Researcher: The target is a bacterial DUF4387 domain-containing protein: MVKLIDIAKVIRSKNSGPFELTFDIIFKDKEIYEKVKGKKAINSELIKRLYKISEDKIIGIYYFDPALAVKFTIVRPLPAGHLGETDIYGAQQHAPLLNAELEL

The starting minibinder is: ESYLSEKEWENIVAEMRRYAKLGRRFHTDENGKTREISAEEAERLLKEYEESAKSGKDAYLQLAFEDLDGNELANYVLRFRRRHQ

The two are predicted to dock like this:
């Protein structure tokens, strides 16, 4: 088991319209990226477990070789416009990725 | 070796600098404690991260940005980990 935070150079999450969150993970080097891609370590089962969502809430998972990156987009349970001023911590949708462990 | 990872890295940091000027900024330490910070502190943290990473030291930075309307939220974790050896 390898912690995602130990092999990623960037983890980003952003709103993608009012109902979607997009996550980007840029890996630190090509060797690590190719292992993650080859094993599909970032996959639907992982995302469903981390974010406690069903398959139909996963819009897509895409591996982008030139950037050494994987991107995935999910439907959020609540629209972005209802997060409120303190809701940045309540929505903490990126936090499961910070603690994620991958089998490589 | 035409990997865009270095260019994507530079684009990410530039995006963070742009966001840091536009709304609210939050810093989360490695213990998970989050506080709102000024634009000046966000820029300082980014510079410190860049200098640590450039010098080959382990570096970590977690920042989040919310726009003035509260409609956009972007979270960034930057991690540089020196390989042992």
């Amino acid at each position: 088991m390898v912690k995602l935070i130990d092999i990623a150079k960037v983890i980003r999450s952003k709103n993608s319209g009012p109902f979607e969150l997009t996550f980007d993970i840029i890996f630190k080097d090509k060797e690590i990226y190719e292992k993650v891609k080859g094993k599909k370590a970032i996959n639907s089962e992982l995302i469903k477990r981390l974010y406690k969502i069903s398959e139909d809430k996963i819009i897509g998972i895409y591996y982008f070789d030139p950037a050494l990156a994987v991107k995935f987009t999910i439907v959020r349970p609540l629209p972005a416009g209802h997060l409120g001023e303190t809701d940045i911590y309540g929505a903490q949708q990126h936090a499961p990725l910070l603690n994620a462990e991958l089998e490589l | 070796e035409s990997y865009l990872s270095e260019k994507e890295w530079e684009n990410i940091v530039a995006e963070m600098r742009r966001y840091a000027k536009l709304g609210r900024r939050f810093h989360t330490d490695e213990n998970g404690k989050t506080r709102e910070i000024s634009a000046e502190e966000a820029e300082r943290l980014l510079k410190e991260y860049e200098e640590s990473a450039k010098s080959g030291k382990d570096a970590y930075l977690q920042l989040a940005f919310e726009d003035l309307d509260g409609n956009e939220l972007a979270n960034y974790v930057l991690r540089f980990r020196r390989r042992h050896q």

Modeller: All structures and binding changes here are computed predictions, unconfirmed by measurement.

Researcher: What happens with Y to F at binder position 3, E to D at 15 and L to E at 78?

Modeller: Y3 has no stable target contact, helical E15 forms salt bridges with target R12 and K14, and strand residue L78 rests on target V10. Predicted binding is greatly reduced, with no reliable bound structure. A shorter acid or a charge against valine could be responsible.

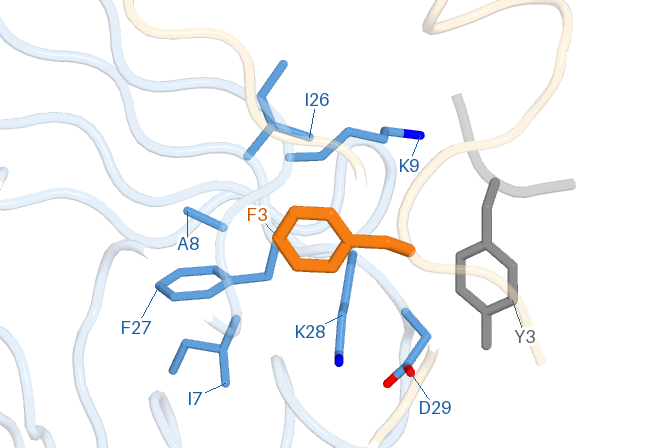
Y to F at position 3 is overlaid on the parent's pose near target K9 and K28, with the old side chain gray, the new orange and target residues blue. In every panel, a dashed line is a polar contact in that particular model; only those that persist from model to model count as bonds in the text.

Researcher: And E to P at 72, R to Y at 79 and R to K at 83?

Modeller: E72 grazes target K14 and N15, R79 touches target I5 and pairs backbones with target K9, and R83 forms a salt bridge with target D29. This mutant is far less likely to bind, by the model. No convincing complex emerges, and the mutations' effects cannot be separated.

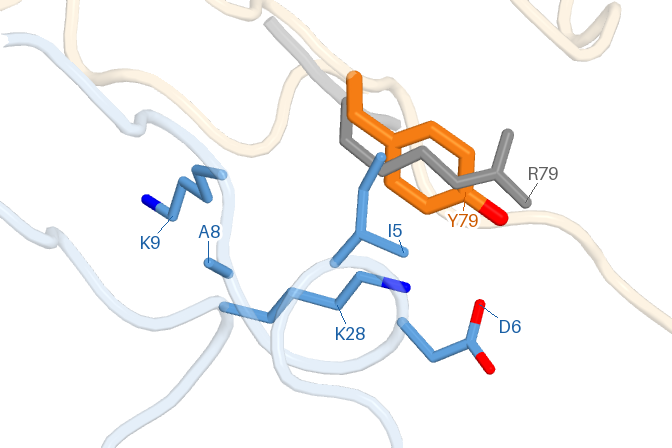
R to Y at position 79 is shown near target I5, D6 and K9.

Researcher: What about E to S at 1, Y to A at 3 and D to Q at 69?

Modeller: None of these loop residues holds a target contact. Together the mutations are predicted to improve binding, so this becomes the parent. The new residues also make no lasting contact, but binder E72 gains a backbone hydrogen bond to target N15, while binder S5 leaves target L68. The benefit may be indirect.

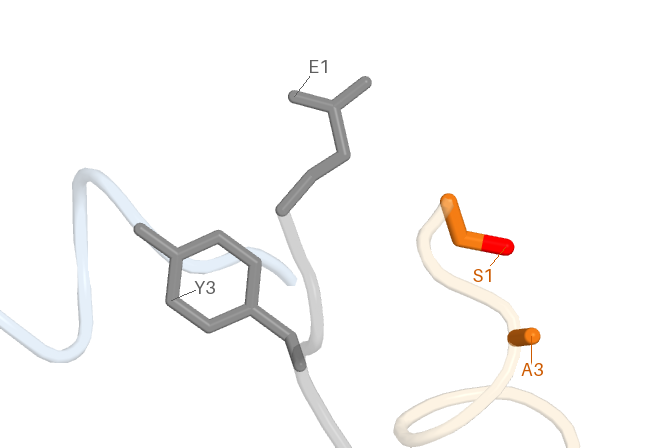
Y to A at position 3 and E to S at 1 are shown with the old binder overlaid on the new pose.

Researcher: Then S to N at 55 with Y to F at 76?

Modeller: S55, in the second helix, has no target partner; strand residue Y76 lies against target R12. Predicted affinity is lower. F76 still meets that arginine, and binder F26 gains contact with target I88. Losing the hydroxyl beside a charged group may matter, though position 55 could contribute.

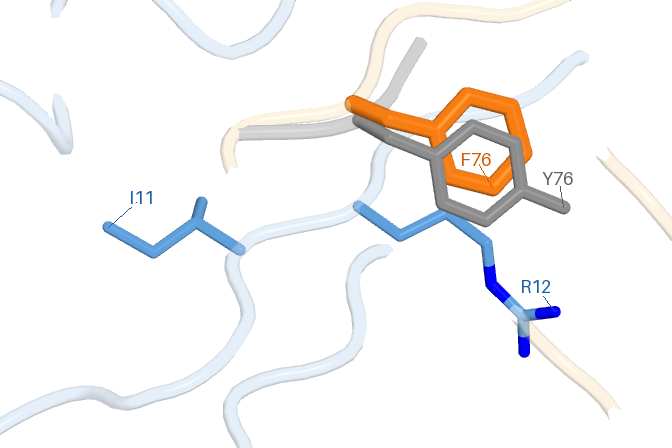
Y to F at position 76 is shown beside target I11 and R12.

Researcher: How about A to I at 39 and K to E at 57?

Modeller: Neither helical A39 nor loop residue K57 engages the target. Predicted binding is essentially unchanged, and the parent stays. Their replacements find no partners either.

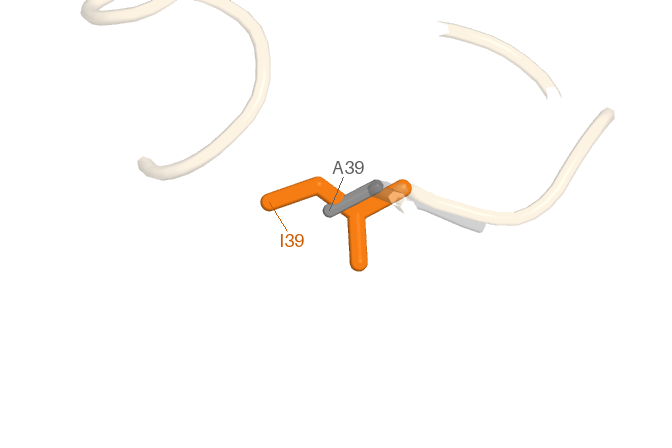
A to I at position 39 is shown with no target residue nearby.

Researcher: What does E to S at 72 do?

Modeller: This loop glutamate makes a backbone hydrogen bond to target N15. Predicted affinity is higher, and serine is carried forward. The bond persists, and binder L4 now meets target V10. A small, neutral side chain may suit this loop better, although the contacts do not establish why.

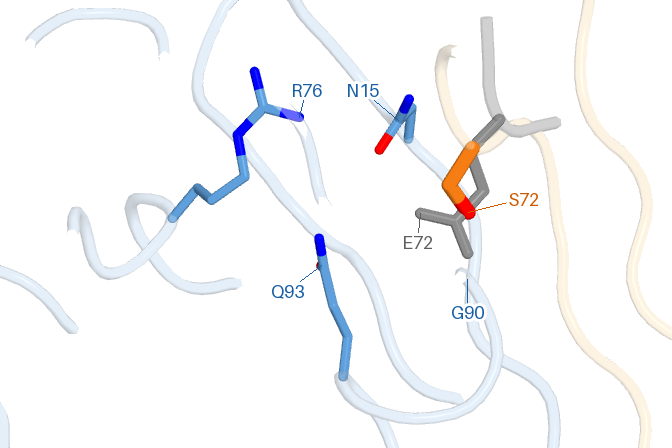
E to S at position 72 is shown near target N15, G90 and Q93.

Researcher: And A to Y at 74 with N to P at 75?

Modeller: A74 sits against target K14. N75 pairs backbones with target S13, also hydrogen bonds to target S13 and G90, and touches target H94. The mutations are predicted to impair binding severely, leaving no dependable pose. Proline lacks the amide hydrogen used in strand pairing, and tyrosine may add crowding.

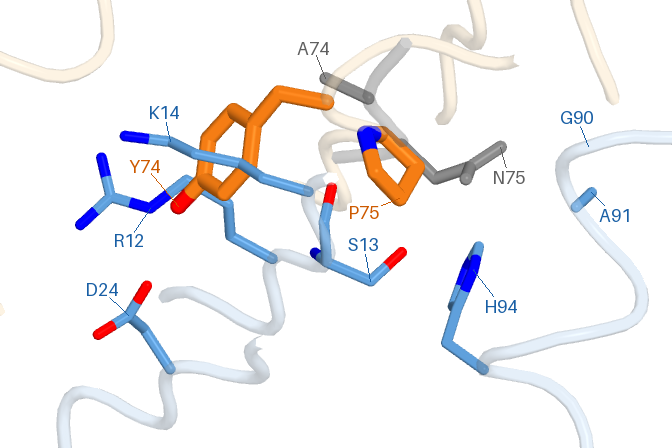
N to P at position 75 and A to Y at 74 are overlaid on the parent's pose near target S13, K14 and H94.

Researcher: What about K to R at 47?

Modeller: K47, in the second helix, has no consistent target contact. Predicted binding is about the same, so the parent keeps lysine. Arginine preserves the charge and likewise stays unengaged.

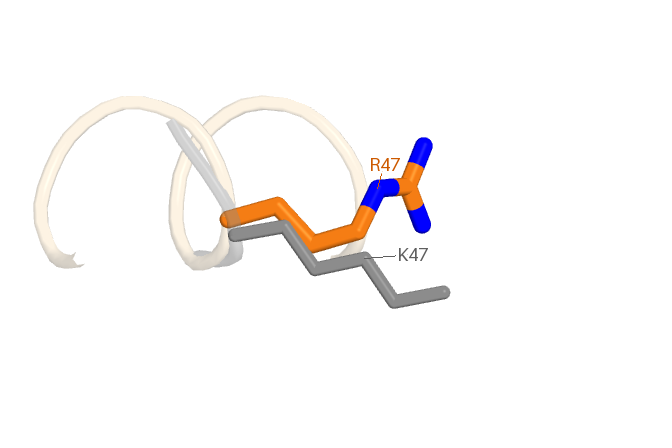
K to R at position 47 is shown with no target residue in range.

Researcher: And E to M at 15?

Modeller: E15 pairs with the positive charges of target R12 and K14. Predicted affinity is much lower, and the binder cannot be placed reliably. Neutral methionine cannot form those salt bridges, which probably explains the loss.

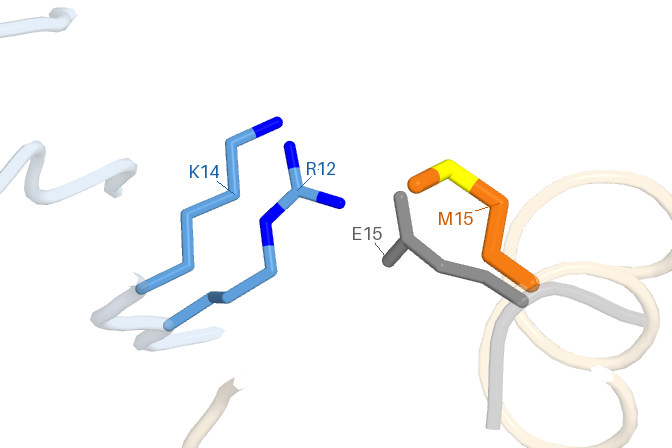
E to M at position 15 is shown beside target R12 and K14.

Researcher: How do Y to A at 19 and N to L at 75 fare?

Modeller: Helical Y19 only brushes target K14, while N75 engages target S13, G90 and H94. The mutant is far inferior by the score, with no trustworthy complex. Leucine permits backbone pairing but offers no side-chain hydrogen bonds, which may matter here. Removing the tyrosine ring could also contribute.

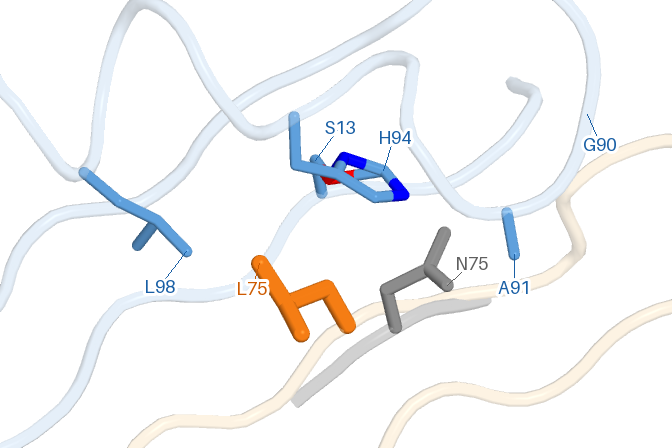
N to L at position 75 is shown among target S13, G90 and H94.

Researcher: What about L to P at 78?

Modeller: L78 makes a hydrophobic contact with target V10. Predicted binding is sharply reduced, and no clear pose remains. Proline probably distorts the pairing strand, and, like the earlier glutamate, it removes leucine's nonpolar bulk.

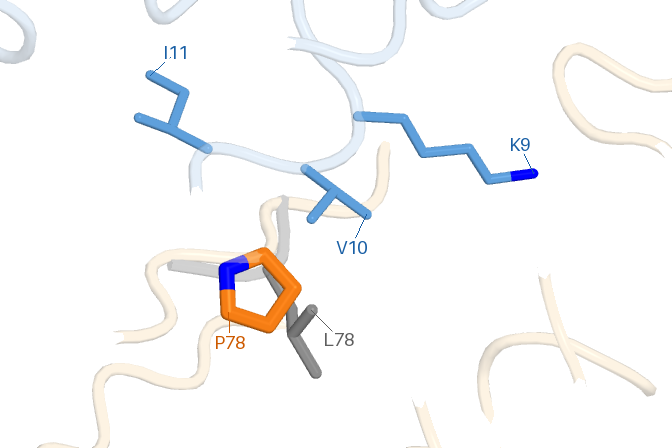
L to P at position 78 is shown alongside target K9, V10 and I11.

Researcher: Then E to H at 50 with F to A at 80?

Modeller: Neither E50 in the second helix nor F80 in the pairing strand steadily touches the target. Predicted binding is improved, and both mutations join the parent. The replacements make no stable target contacts either, so the interface does not explain the gain.

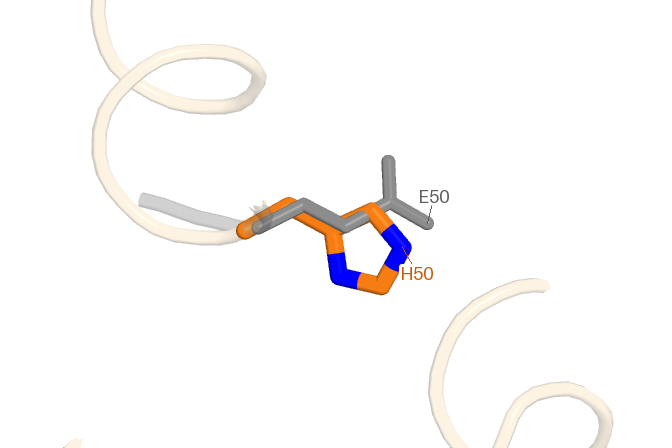
E to H at position 50 is shown with no target residue close by.

Researcher: And L to F at 4 with E to M at 15?

Modeller: Loop residue L4 leans on target K9 and V10, and E15 bridges target R12 and K14. The pair is predicted to impair binding greatly. F4 keeps leucine's partners and binder Y76 gains a hydrogen bond to target R12, but M15 scarcely reaches that arginine. Given methionine's result alone, the lost salt bridges are the likely cause.

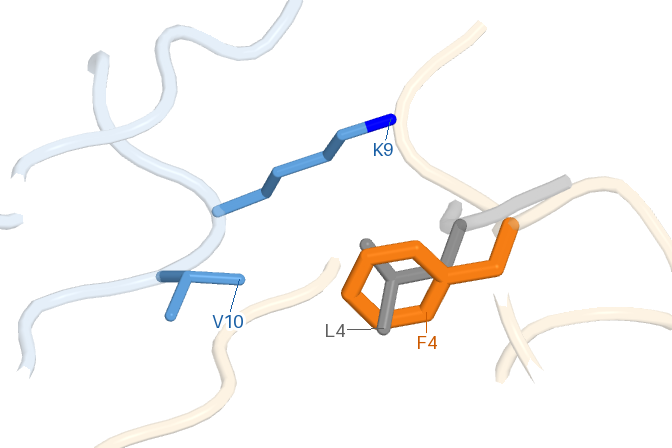
L to F at position 4 is shown against target K9 and V10.

Researcher: What about E to Q at 15?

Modeller: The parent's glutamate again holds target R12 and K14. Predicted affinity is lower. Glutamine hydrogen bonds to target R12 but forms no salt bridges. Its shape resembles glutamate's, suggesting that the charge itself matters.

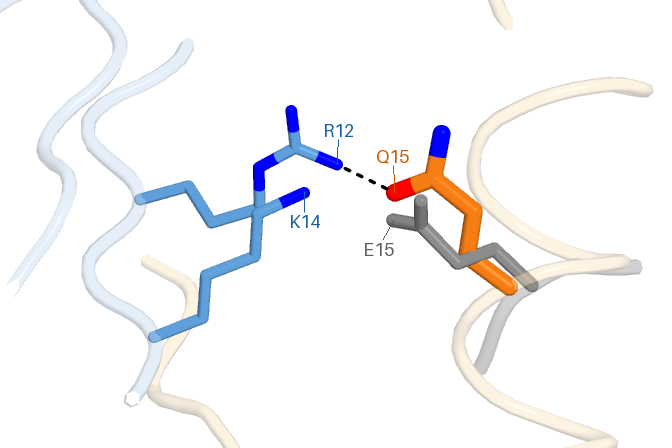
E to Q at position 15 is shown with target R12 and K14.

Researcher: How about F to A at 26 and V to M at 77?

Modeller: F26, in the first strand, contacts target Y89. V77 pairs backbones with target I11 and nestles against target L98. By the model, this mutant is much less likely to bind, and its placement is uncertain. Losing the aromatic contact, forcing in a longer side chain, or both may be responsible.

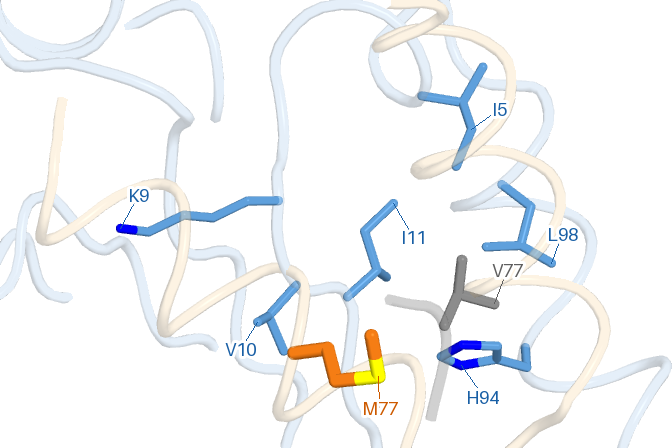
V to M at position 77 is overlaid on the parent's pose near target I11, H94 and L98.

Researcher: And S to E at 72, Y to F at 76 and V to I at 77?

Modeller: S72 now lightly touches target N15, Y89 and G90; Y76 meets target R12, and V77 meets target I11 and L98. Predicted binding is greatly reduced, without a credible complex. The mutant undoes a favorable change and removes the tyrosine hydroxyl, while isoleucine may crowd valine's site. No single cause is isolated.

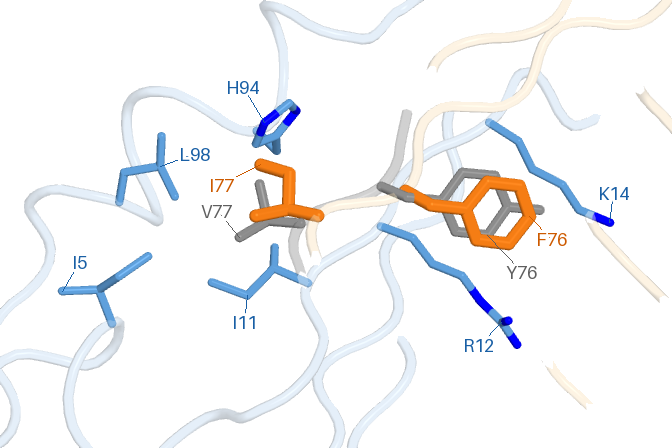
V to I at position 77 and Y to F at 76 are shown near target I11, R12 and L98.

Researcher: Which design is best overall?

Modeller: The current parent, with far higher predicted affinity than the start. It carries E to S at 1, Y to A at 3, E to H at 50, D to Q at 69, E to S at 72 and F to A at 80: SSALSEKEWENIVAEMRRYAKLGRRFHTDENGKTREISAEEAERLLKEYHESAKSGKDAYLQLAFEDLQGNSLANYVLRARRRHQ

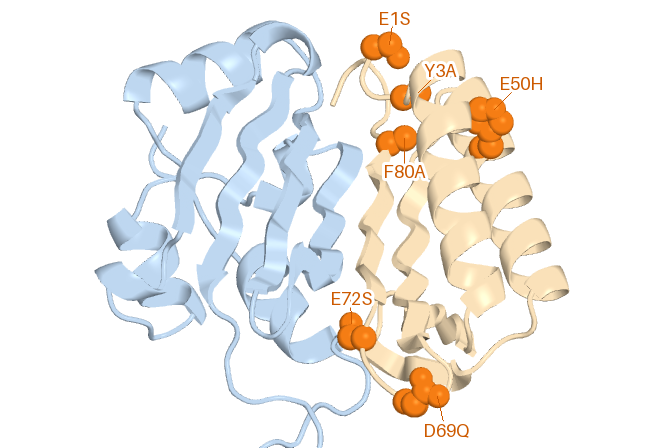
The final complex shows the target in pale blue, the binder in pale orange and the mutated side chains as orange spheres.

Researcher: What does this target want from a binder?

Modeller: The predictions favor a strand in which binder L73, N75, V77 and R79 pair backbones with target N15, S13, I11 and K9, respectively. Along it, they appear to prefer a hydrogen-bonding side chain at 75, tyrosine at 76, compact valine at 77 and hydrophobic leucine at 78, though most evidence comes from combined mutations. Around it, binder L4 and I12 cover target V10, binder F26 meets target Y89, and binder E8 and R81 form salt bridges with target K9 and D6.

The clearest side-chain preference is glutamate at binder position 15, facing target R12 and K14; serine is also favored over glutamate at 72. The predictions argue against neutralizing position 15, putting proline in the pairing strand and, more tentatively, enlarging position 77 or placing a charge at 78.